Engineer: The target is a bacterial acylphosphatase, with this sequence: MRAVAITVHGRVQGVGFRYSLREEAQRRGVRGWVRNRRDGSVEALLSGDAREVDAVLAWAHQGPPSAEVDRVDVADSSETAPDGFEIRATA

The starting minibinder is: MKKEHLTFEELKEIFLEIVKKHPGYSDKELADIFLDQVEEHSEKPDESRAIRNFKILLKEWRKQQ

The predicted pose of the binder on its target:
Amino acid sequence: MRAVAITVHGRVQGVGFRYSLREEAQRRGVRGWVRNRRDGSVEALLSGDAREVDAVLAWAHQGPPSAEVDRVDVADSSETAPDGFEIRATA
Amino acid sequence: MKKEHLTFEELKEIFLEIVKKHPGYSDKELADIFLDQVEEHSEKPDESRAIRNFKILLKEWRKQQ
Repeated sequence: MRAVAITVHGRVQGVGFRYSLREEAQRRGVRGWVRNRRDGSVEALLSGDAREVDAVLAWAHQGPPSAEVDRVDVADSSETAPDGFEIRATA
Repeated sequence: MKKEHLTFEELKEIFLEIVKKHPGYSDKELADIFLDQVEEHSEKPDESRAIRNFKILLKEWRKQQ
């Protein structure tokens, strides 16, 4: 099991990132959440089987077709994930 | 004049504006914009409800196209 907190920088808001990440996470059984940040980045918690978390993280480096991802900051996390994968309000 | 909660009719108005403004956008791009617009128009946005209603509105819109 693995849990990571990530922050995705670039042209990543308004391009379908949150919805696409939620679908990718749901498809792979990864729990957590995603939200826009006021600084223009996308923040997420990814929690689940290590292989599936790594796959979702790899996807996040590309994002949906219209995204231009400049950098993904990754940190190990001890945060408790919700039972599914949520989109949360902008923070 | 931000409302605490949006009605279904208000969500539909937001949805229609978005699909008309963004021809050729994918369902996911439209969804992302929709969520941002819901947040701009409400004090207490409910993302889960917005996602559910977006799917309903999109399905109905595509049937009429």

Every structure and binding outcome here is a computed prediction, not a measurement.

Is binding diminished in a variant with the binder mutations Ala31Leu and Glu39His?

Analyst: Yes, predicted binding is greatly diminished. In the binder's second helix, Ala31 rests against target Tyr19, and Glu39 hydrogen-bonds to target Thr90, including its backbone. The variant cannot be placed reliably. Leucine may crowd the tyrosine and histidine may miss those bonds, but their effects cannot be separated.

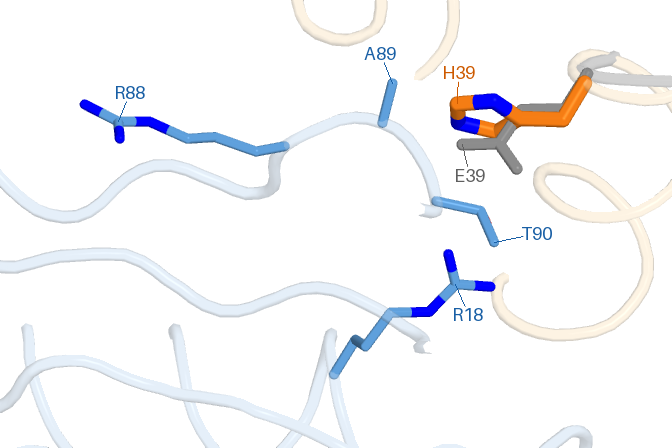
Glu39His is overlaid on the earlier design's pose near target Arg18, Arg88, Ala89 and Thr90, with the old side chain gray, the new one orange and target residues blue. Only one of the repeated predictions is pictured each time, with dashes for its possible hydrogen bonds; only those that persist from model to model count as bonds in the text.

Engineer: Is it correct to say that Asp32Glu with Lys63Arg outperforms the best design so far?

Analyst: No, it is predicted to underperform. Binder Asp32, in the second helix, hydrogen-bonds to the target backbone from Gly14 through Phe17 and forms a salt bridge with target Arg18. Binder Lys63, in the third helix, has no lasting target contact. That makes Asp32Glu the likelier cause, though the new contacts are uncertain.

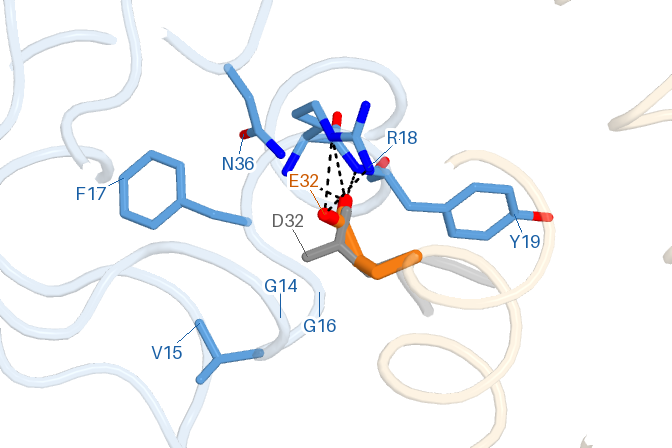
Asp32Glu is shown with target Gly14, Val15, Gly16, Phe17 and Arg18.

Engineer: Does a variant with Ile33Ser and Leu35Asp retain less affinity?

Analyst: Yes, its predicted affinity is far lower. On the binder's second helix, Ile33 only grazes target Gly14, while Leu35 lies against target Ile87. No dependable bound arrangement emerges. Burying a charge beside isoleucine is probably costly, although the serine could also unsettle the helix.

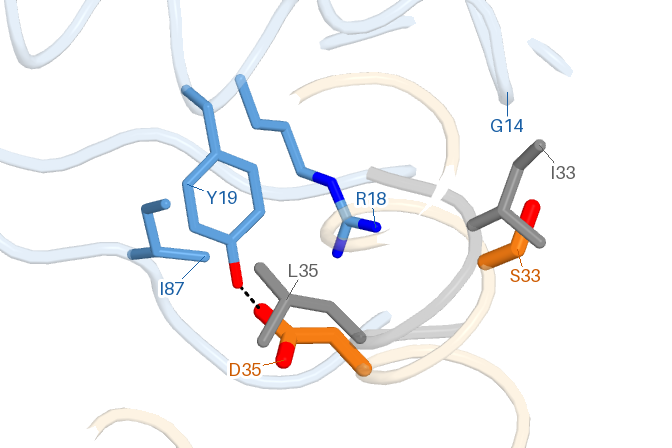
Leu35Asp and Ile33Ser appear with target Gly14, Arg18, Tyr19 and Ile87.

Engineer: Do Lys28Gln and Glu39Val improve recognition of the target?

Analyst: No, modelled recognition worsens sharply. Binder Lys28, in the second helix, lies along target Tyr19 and Ser20 and pairs with target Glu23. The variant's placement is unclear, but glutamine lacks that positive charge, and valine's side chain cannot hydrogen-bond to target Thr90. Either loss could matter.

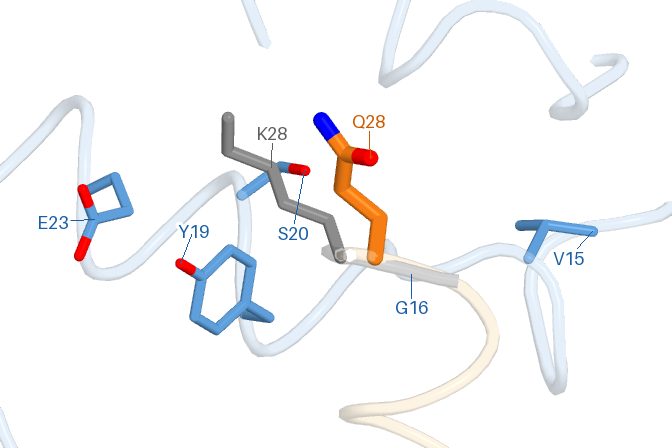
Lys28Gln is shown near target Tyr19, Ser20 and Glu23.

Engineer: Does Asp32Glu alone make this a weaker binder?

Analyst: Yes, it is predicted to be weaker, so the mutation hurts even without Lys63Arg. Glutamate keeps the charge but adds a methylene group. Its contacts are unresolved, but I infer that the backbone around target Gly14 to Phe17 needs a carboxylate held at aspartate's shorter reach.

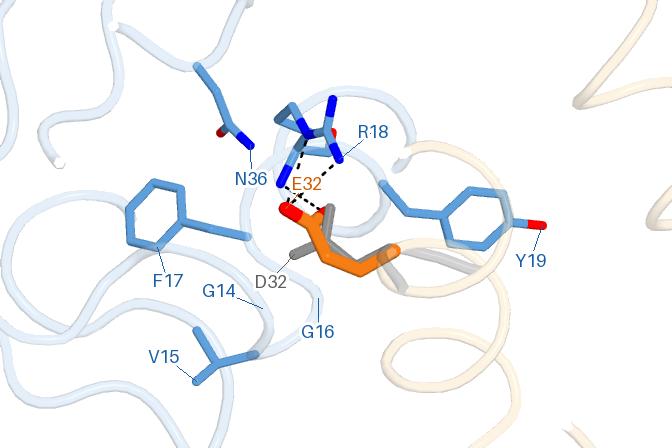
Asp32Glu appears beside target Gly14 through Tyr19 and Asn36.

Engineer: Is binding diminished in the Lys28Arg variant?

Analyst: No, predicted binding is about the same. Arginine keeps the contact with target Tyr19 and the salt bridge to target Glu23, though it no longer touches target Ser20. Either long, positive side chain seems to serve, and the best design so far keeps lysine.

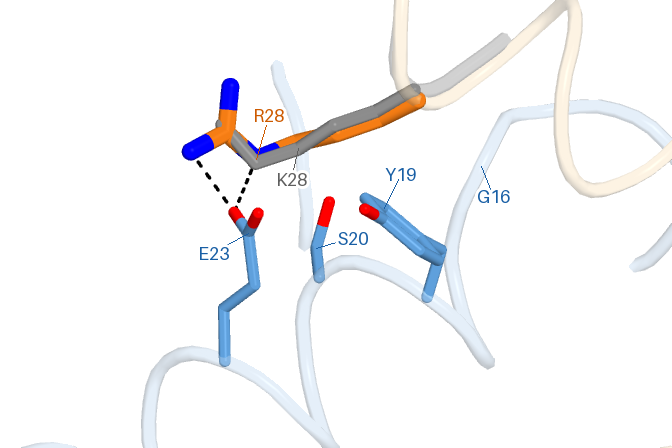
Lys28Arg is shown with target Gly16, Tyr19, Ser20 and Glu23.

Engineer: Would it be correct to say that Leu35Phe outperforms the best design so far?

Analyst: No, it underperforms in the predictions. Leucine nestles against target Ile87, whereas the phenylalanine variant has no clear binding position. Since phenylalanine is also hydrophobic, the difficulty is probably the size or shape of its rigid ring.

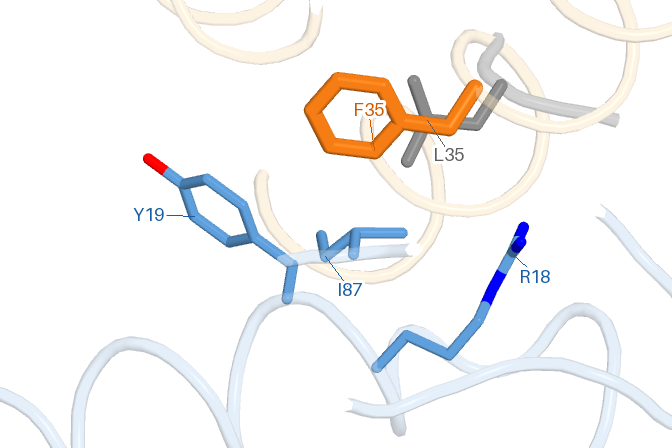
Leu35Phe appears with target Arg18, Tyr19 and Ile87.

Engineer: Does the Glu29Asp variant retain less affinity?

Analyst: Yes, it is expected to retain far less. Binder Glu29, in the second helix, touches target Val15 and hydrogen-bonds to target Ser66, both in loops. The new geometry is uncertain, but aspartate may be too short to make those contacts, despite having the same charge.

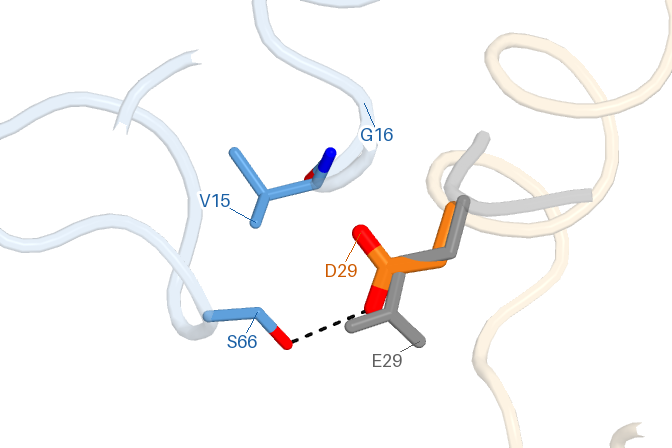
Glu29Asp is shown with target Val15, Gly16 and Ser66.

Engineer: Does Asp36Arg confer improved recognition?

Analyst: No, predicted recognition is much worse. Binder Asp36, in the second helix, forms a salt bridge with target Arg18 and a hydrogen bond with target Asn36. The variant yields no trustworthy complex. Reversing the charge probably turns attraction into repulsion, while also adding bulk.

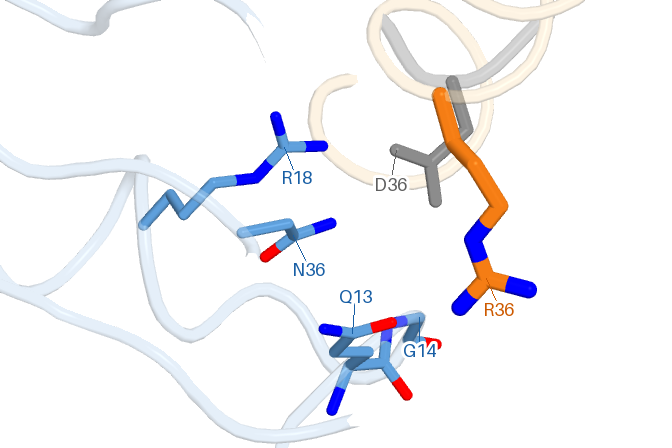
Asp36Arg appears with target Gln13, Gly14, Arg18 and Asn36.

Engineer: Can you tell me whether Asp32Ser with Glu47Lys makes a weaker binder?

Analyst: Yes, a far weaker one is predicted, with no settled placement. Serine removes the carboxylate that binder Asp32 offers to the target's backbone and Arg18. Binder Glu47, in the third helix, lies against target Ile87, Arg88 and Ala89, where lysine might be repelled by the arginine. Both mutations could contribute.

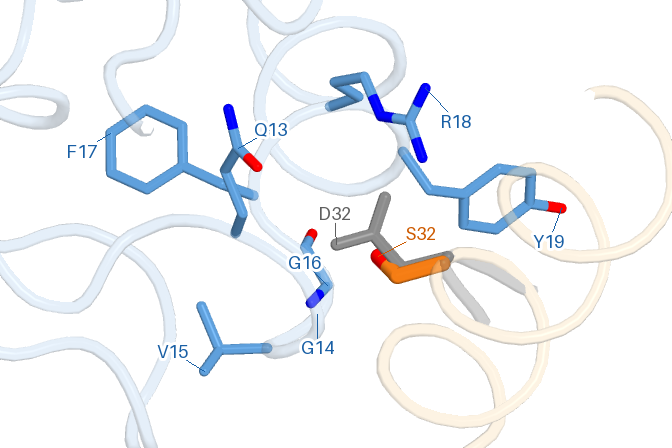
Asp32Ser is overlaid on the earlier design's pose beside target Gln13 through Tyr19.

Engineer: Is binding diminished in the Glu47Leu variant?

Analyst: No, predicted binding is enhanced. Leucine keeps glutamate's contacts with target Ile87 and Arg88, though not Ala89, and binder Lys55 now touches target Tyr19. The glutamate makes no salt bridge here, so a nonpolar side chain plausibly does the same packing without the cost of shielding a charge from water. Glu47Leu is carried forward.

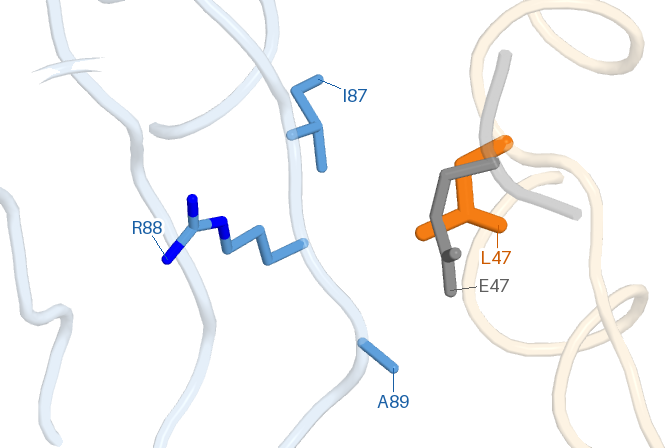
Glu47Leu is shown with target Ile87, Arg88 and Ala89.

Engineer: Is it correct that adding Asp36Tyr and Ile51Met outperforms this new best design so far?

Analyst: No, it is predicted to underperform by a wide margin. Tyrosine cannot replace the salt bridge from binder Asp36 to target Arg18. Binder Ile51, in the third helix, sits against target Arg22 and Ile87, where flexible methionine may fit less well. With both changed and no reliable structure, neither can be singled out.

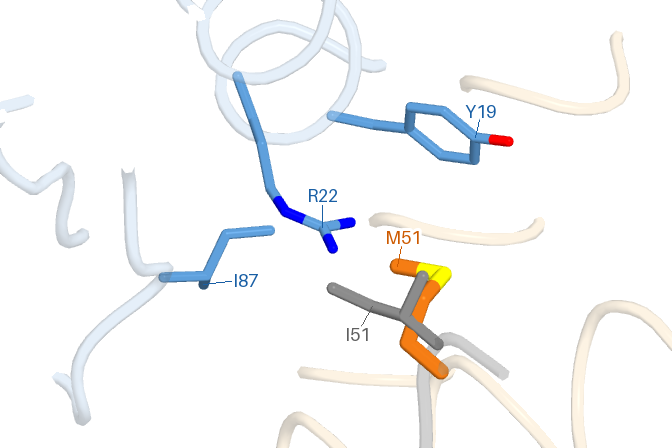
Ile51Met appears with target Tyr19, Arg22 and Ile87.

Engineer: Does the Leu35Trp variant retain less affinity than the best design so far?

Analyst: Yes, its computed affinity is much lower. How tryptophan would sit in leucine's place against target Ile87 is unresolved. Together with the phenylalanine result, this suggests a space that accommodates leucine but not a bulky aromatic ring.

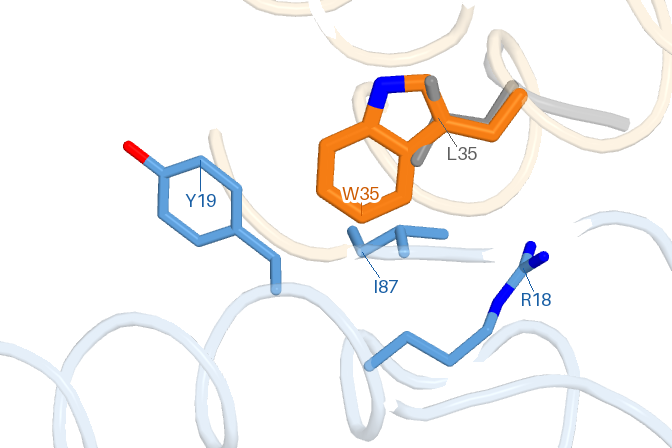
Leu35Trp is shown with target Arg18, Tyr19 and Ile87.

Engineer: Do Glu39Trp and Leu47Trp together improve recognition?

Analyst: No, modelled recognition worsens greatly. Binder Glu39 touches target Ala89 and hydrogen-bonds to target Thr90, while binder Leu47 meets target Ile87 and Arg88. The tryptophans may disrupt those bonds or crowd this stretch, but their positions and separate effects are unknown.

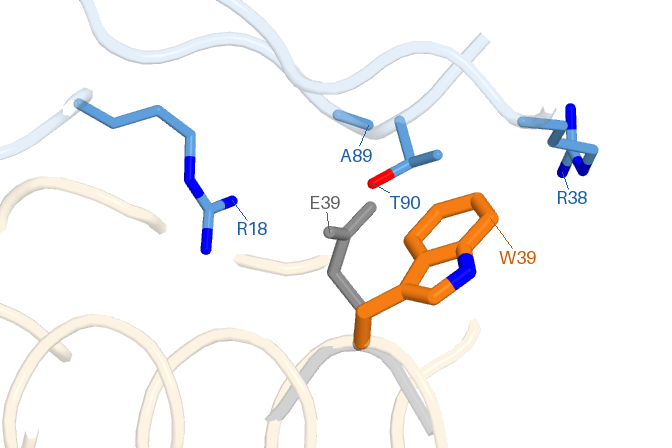
Glu39Trp is overlaid on the earlier design's pose near target Arg18, Arg38, Ala89 and Thr90.

Engineer: Does Ser48Asn make this a weaker binder?

Analyst: Not weaker; it is predicted to be stronger. Binder Ser48, in the third helix, has no consistent target contact, whereas asparagine touches target Glu86 and hydrogen-bonds to the backbone of target Ile87. Its longer amide side chain apparently reaches a strand that serine cannot.

Elsewhere, binder Ile51 gains contact with target Tyr19, binder Leu47 loses contact with target Arg88, and target Glu23 switches its salt bridge from binder Lys28 to binder Lys55. Ser48Asn is kept alongside Glu47Leu.

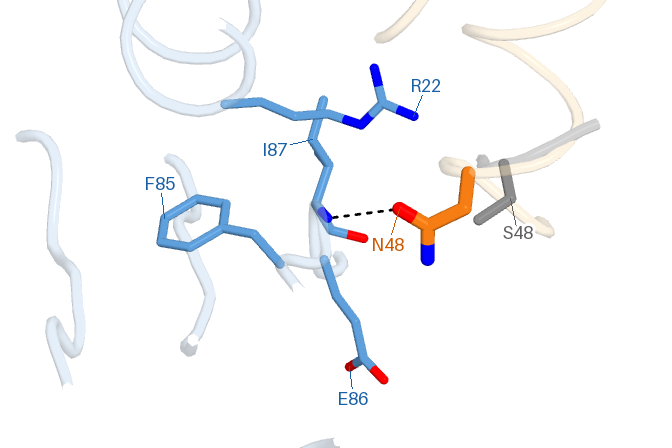
Ser48Asn appears with target Arg22, Phe85, Glu86 and Ile87.

Engineer: Is binding diminished when Glu10Asp and Lys55Glu are added?

Analyst: No, predicted binding is enhanced, and both are carried forward. Binder Lys55, in the third helix, pairs with target Glu23 but sits close to the positive target Arg22. Glutamate forms a salt bridge with that arginine and adds a hydrogen bond to target Tyr19 while still resting against it. Binder Lys28 also regains its bridge to target Glu23.

Better charge matching is the likely explanation, since binder position 10, in the first helix, has no stable target contact before or after. No variant separates the two mutations, however.

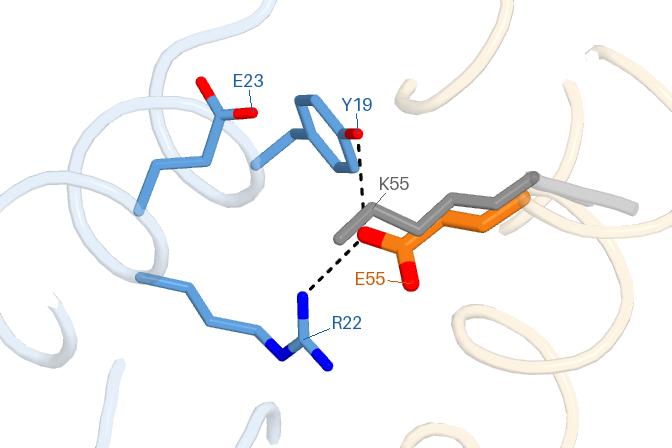
Lys55Glu is shown with target Tyr19, Arg22 and Glu23.

Engineer: Is it correct to say that Ile18Val outperforms the best design so far?

Analyst: No, predicted performance is on par. At this position in the binder's first helix, neither side chain steadily engages the target, which may be why trimming a carbon matters little. Isoleucine stays.

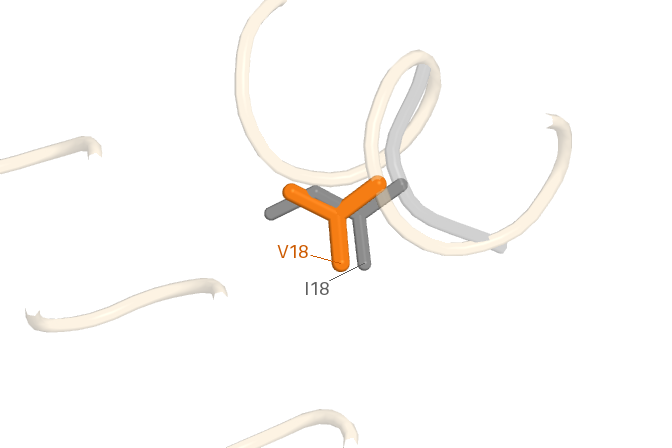
Ile18Val is shown with no target residue close enough to draw.

Engineer: Does the Leu57Ile variant retain less affinity?

Analyst: No, it is expected to retain about the same. This exchanges similar hydrophobic residues in the binder's third helix, and neither makes sustained contact with the target. Leucine stays.

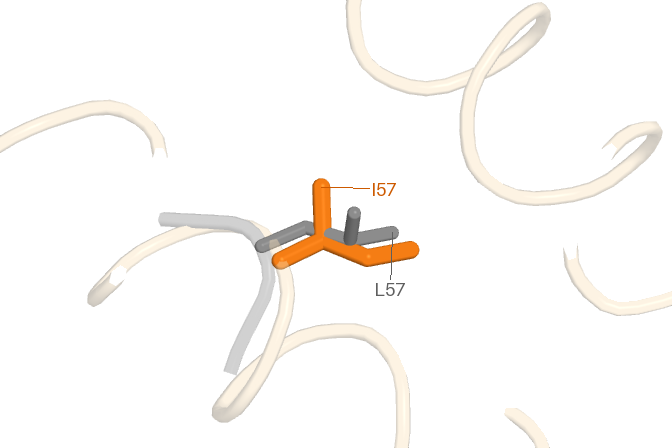
Leu57Ile appears without target residues, as none is near enough to draw.

Engineer: Which design ranks best overall?

Analyst: The one carrying Glu10Asp, Glu47Leu, Ser48Asn and Lys55Glu. It is predicted to bind far better than the start, and its interface is modelled with confidence.

Its sequence is: MKKEHLTFEDLKEIFLEIVKKHPGYSDKELADIFLDQVEEHSEKPDLNRAIRNFEILLKEWRKQQ

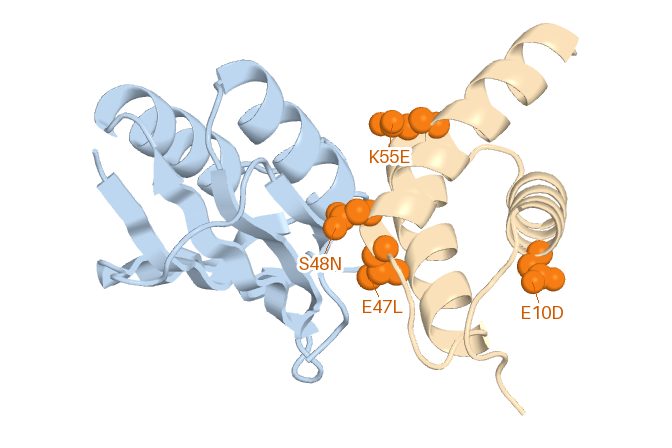
The whole final complex shows the target in pale blue and the binder in pale orange, with side chains that differ from the start as orange spheres.

Engineer: What does this target want from a binder?

Analyst: The predictions favor precisely placed acidic side chains on the binder's second helix. Binder Asp32 meets the backbone of target Gly14 to Phe17 and joins binder Asp36 in pairing with target Arg18. Binder Glu29 reaches target Ser66, and binder Glu39 reaches target Thr90. Between them, binder Ala31 fits against target Tyr19, and binder Leu35 against target Arg18 and Ile87. A long positive residue at binder position 28 complements target Glu23.

On the third helix, they favor hydrophobic binder Leu47 and Ile51 against target Ile87, an amide at binder position 48 to bond with that residue's backbone, and probably glutamate at binder position 55, facing target Arg22 and Tyr19. The preferences at binder positions 31, 39, 51 and 55 are less certain, because these change only alongside another position.

In the binder, the predictions argue against aromatic bulk at 35, arginine at 36, a longer acid at 32 and a shorter one at 29. They favor side chains that match this target in reach and shape as well as charge.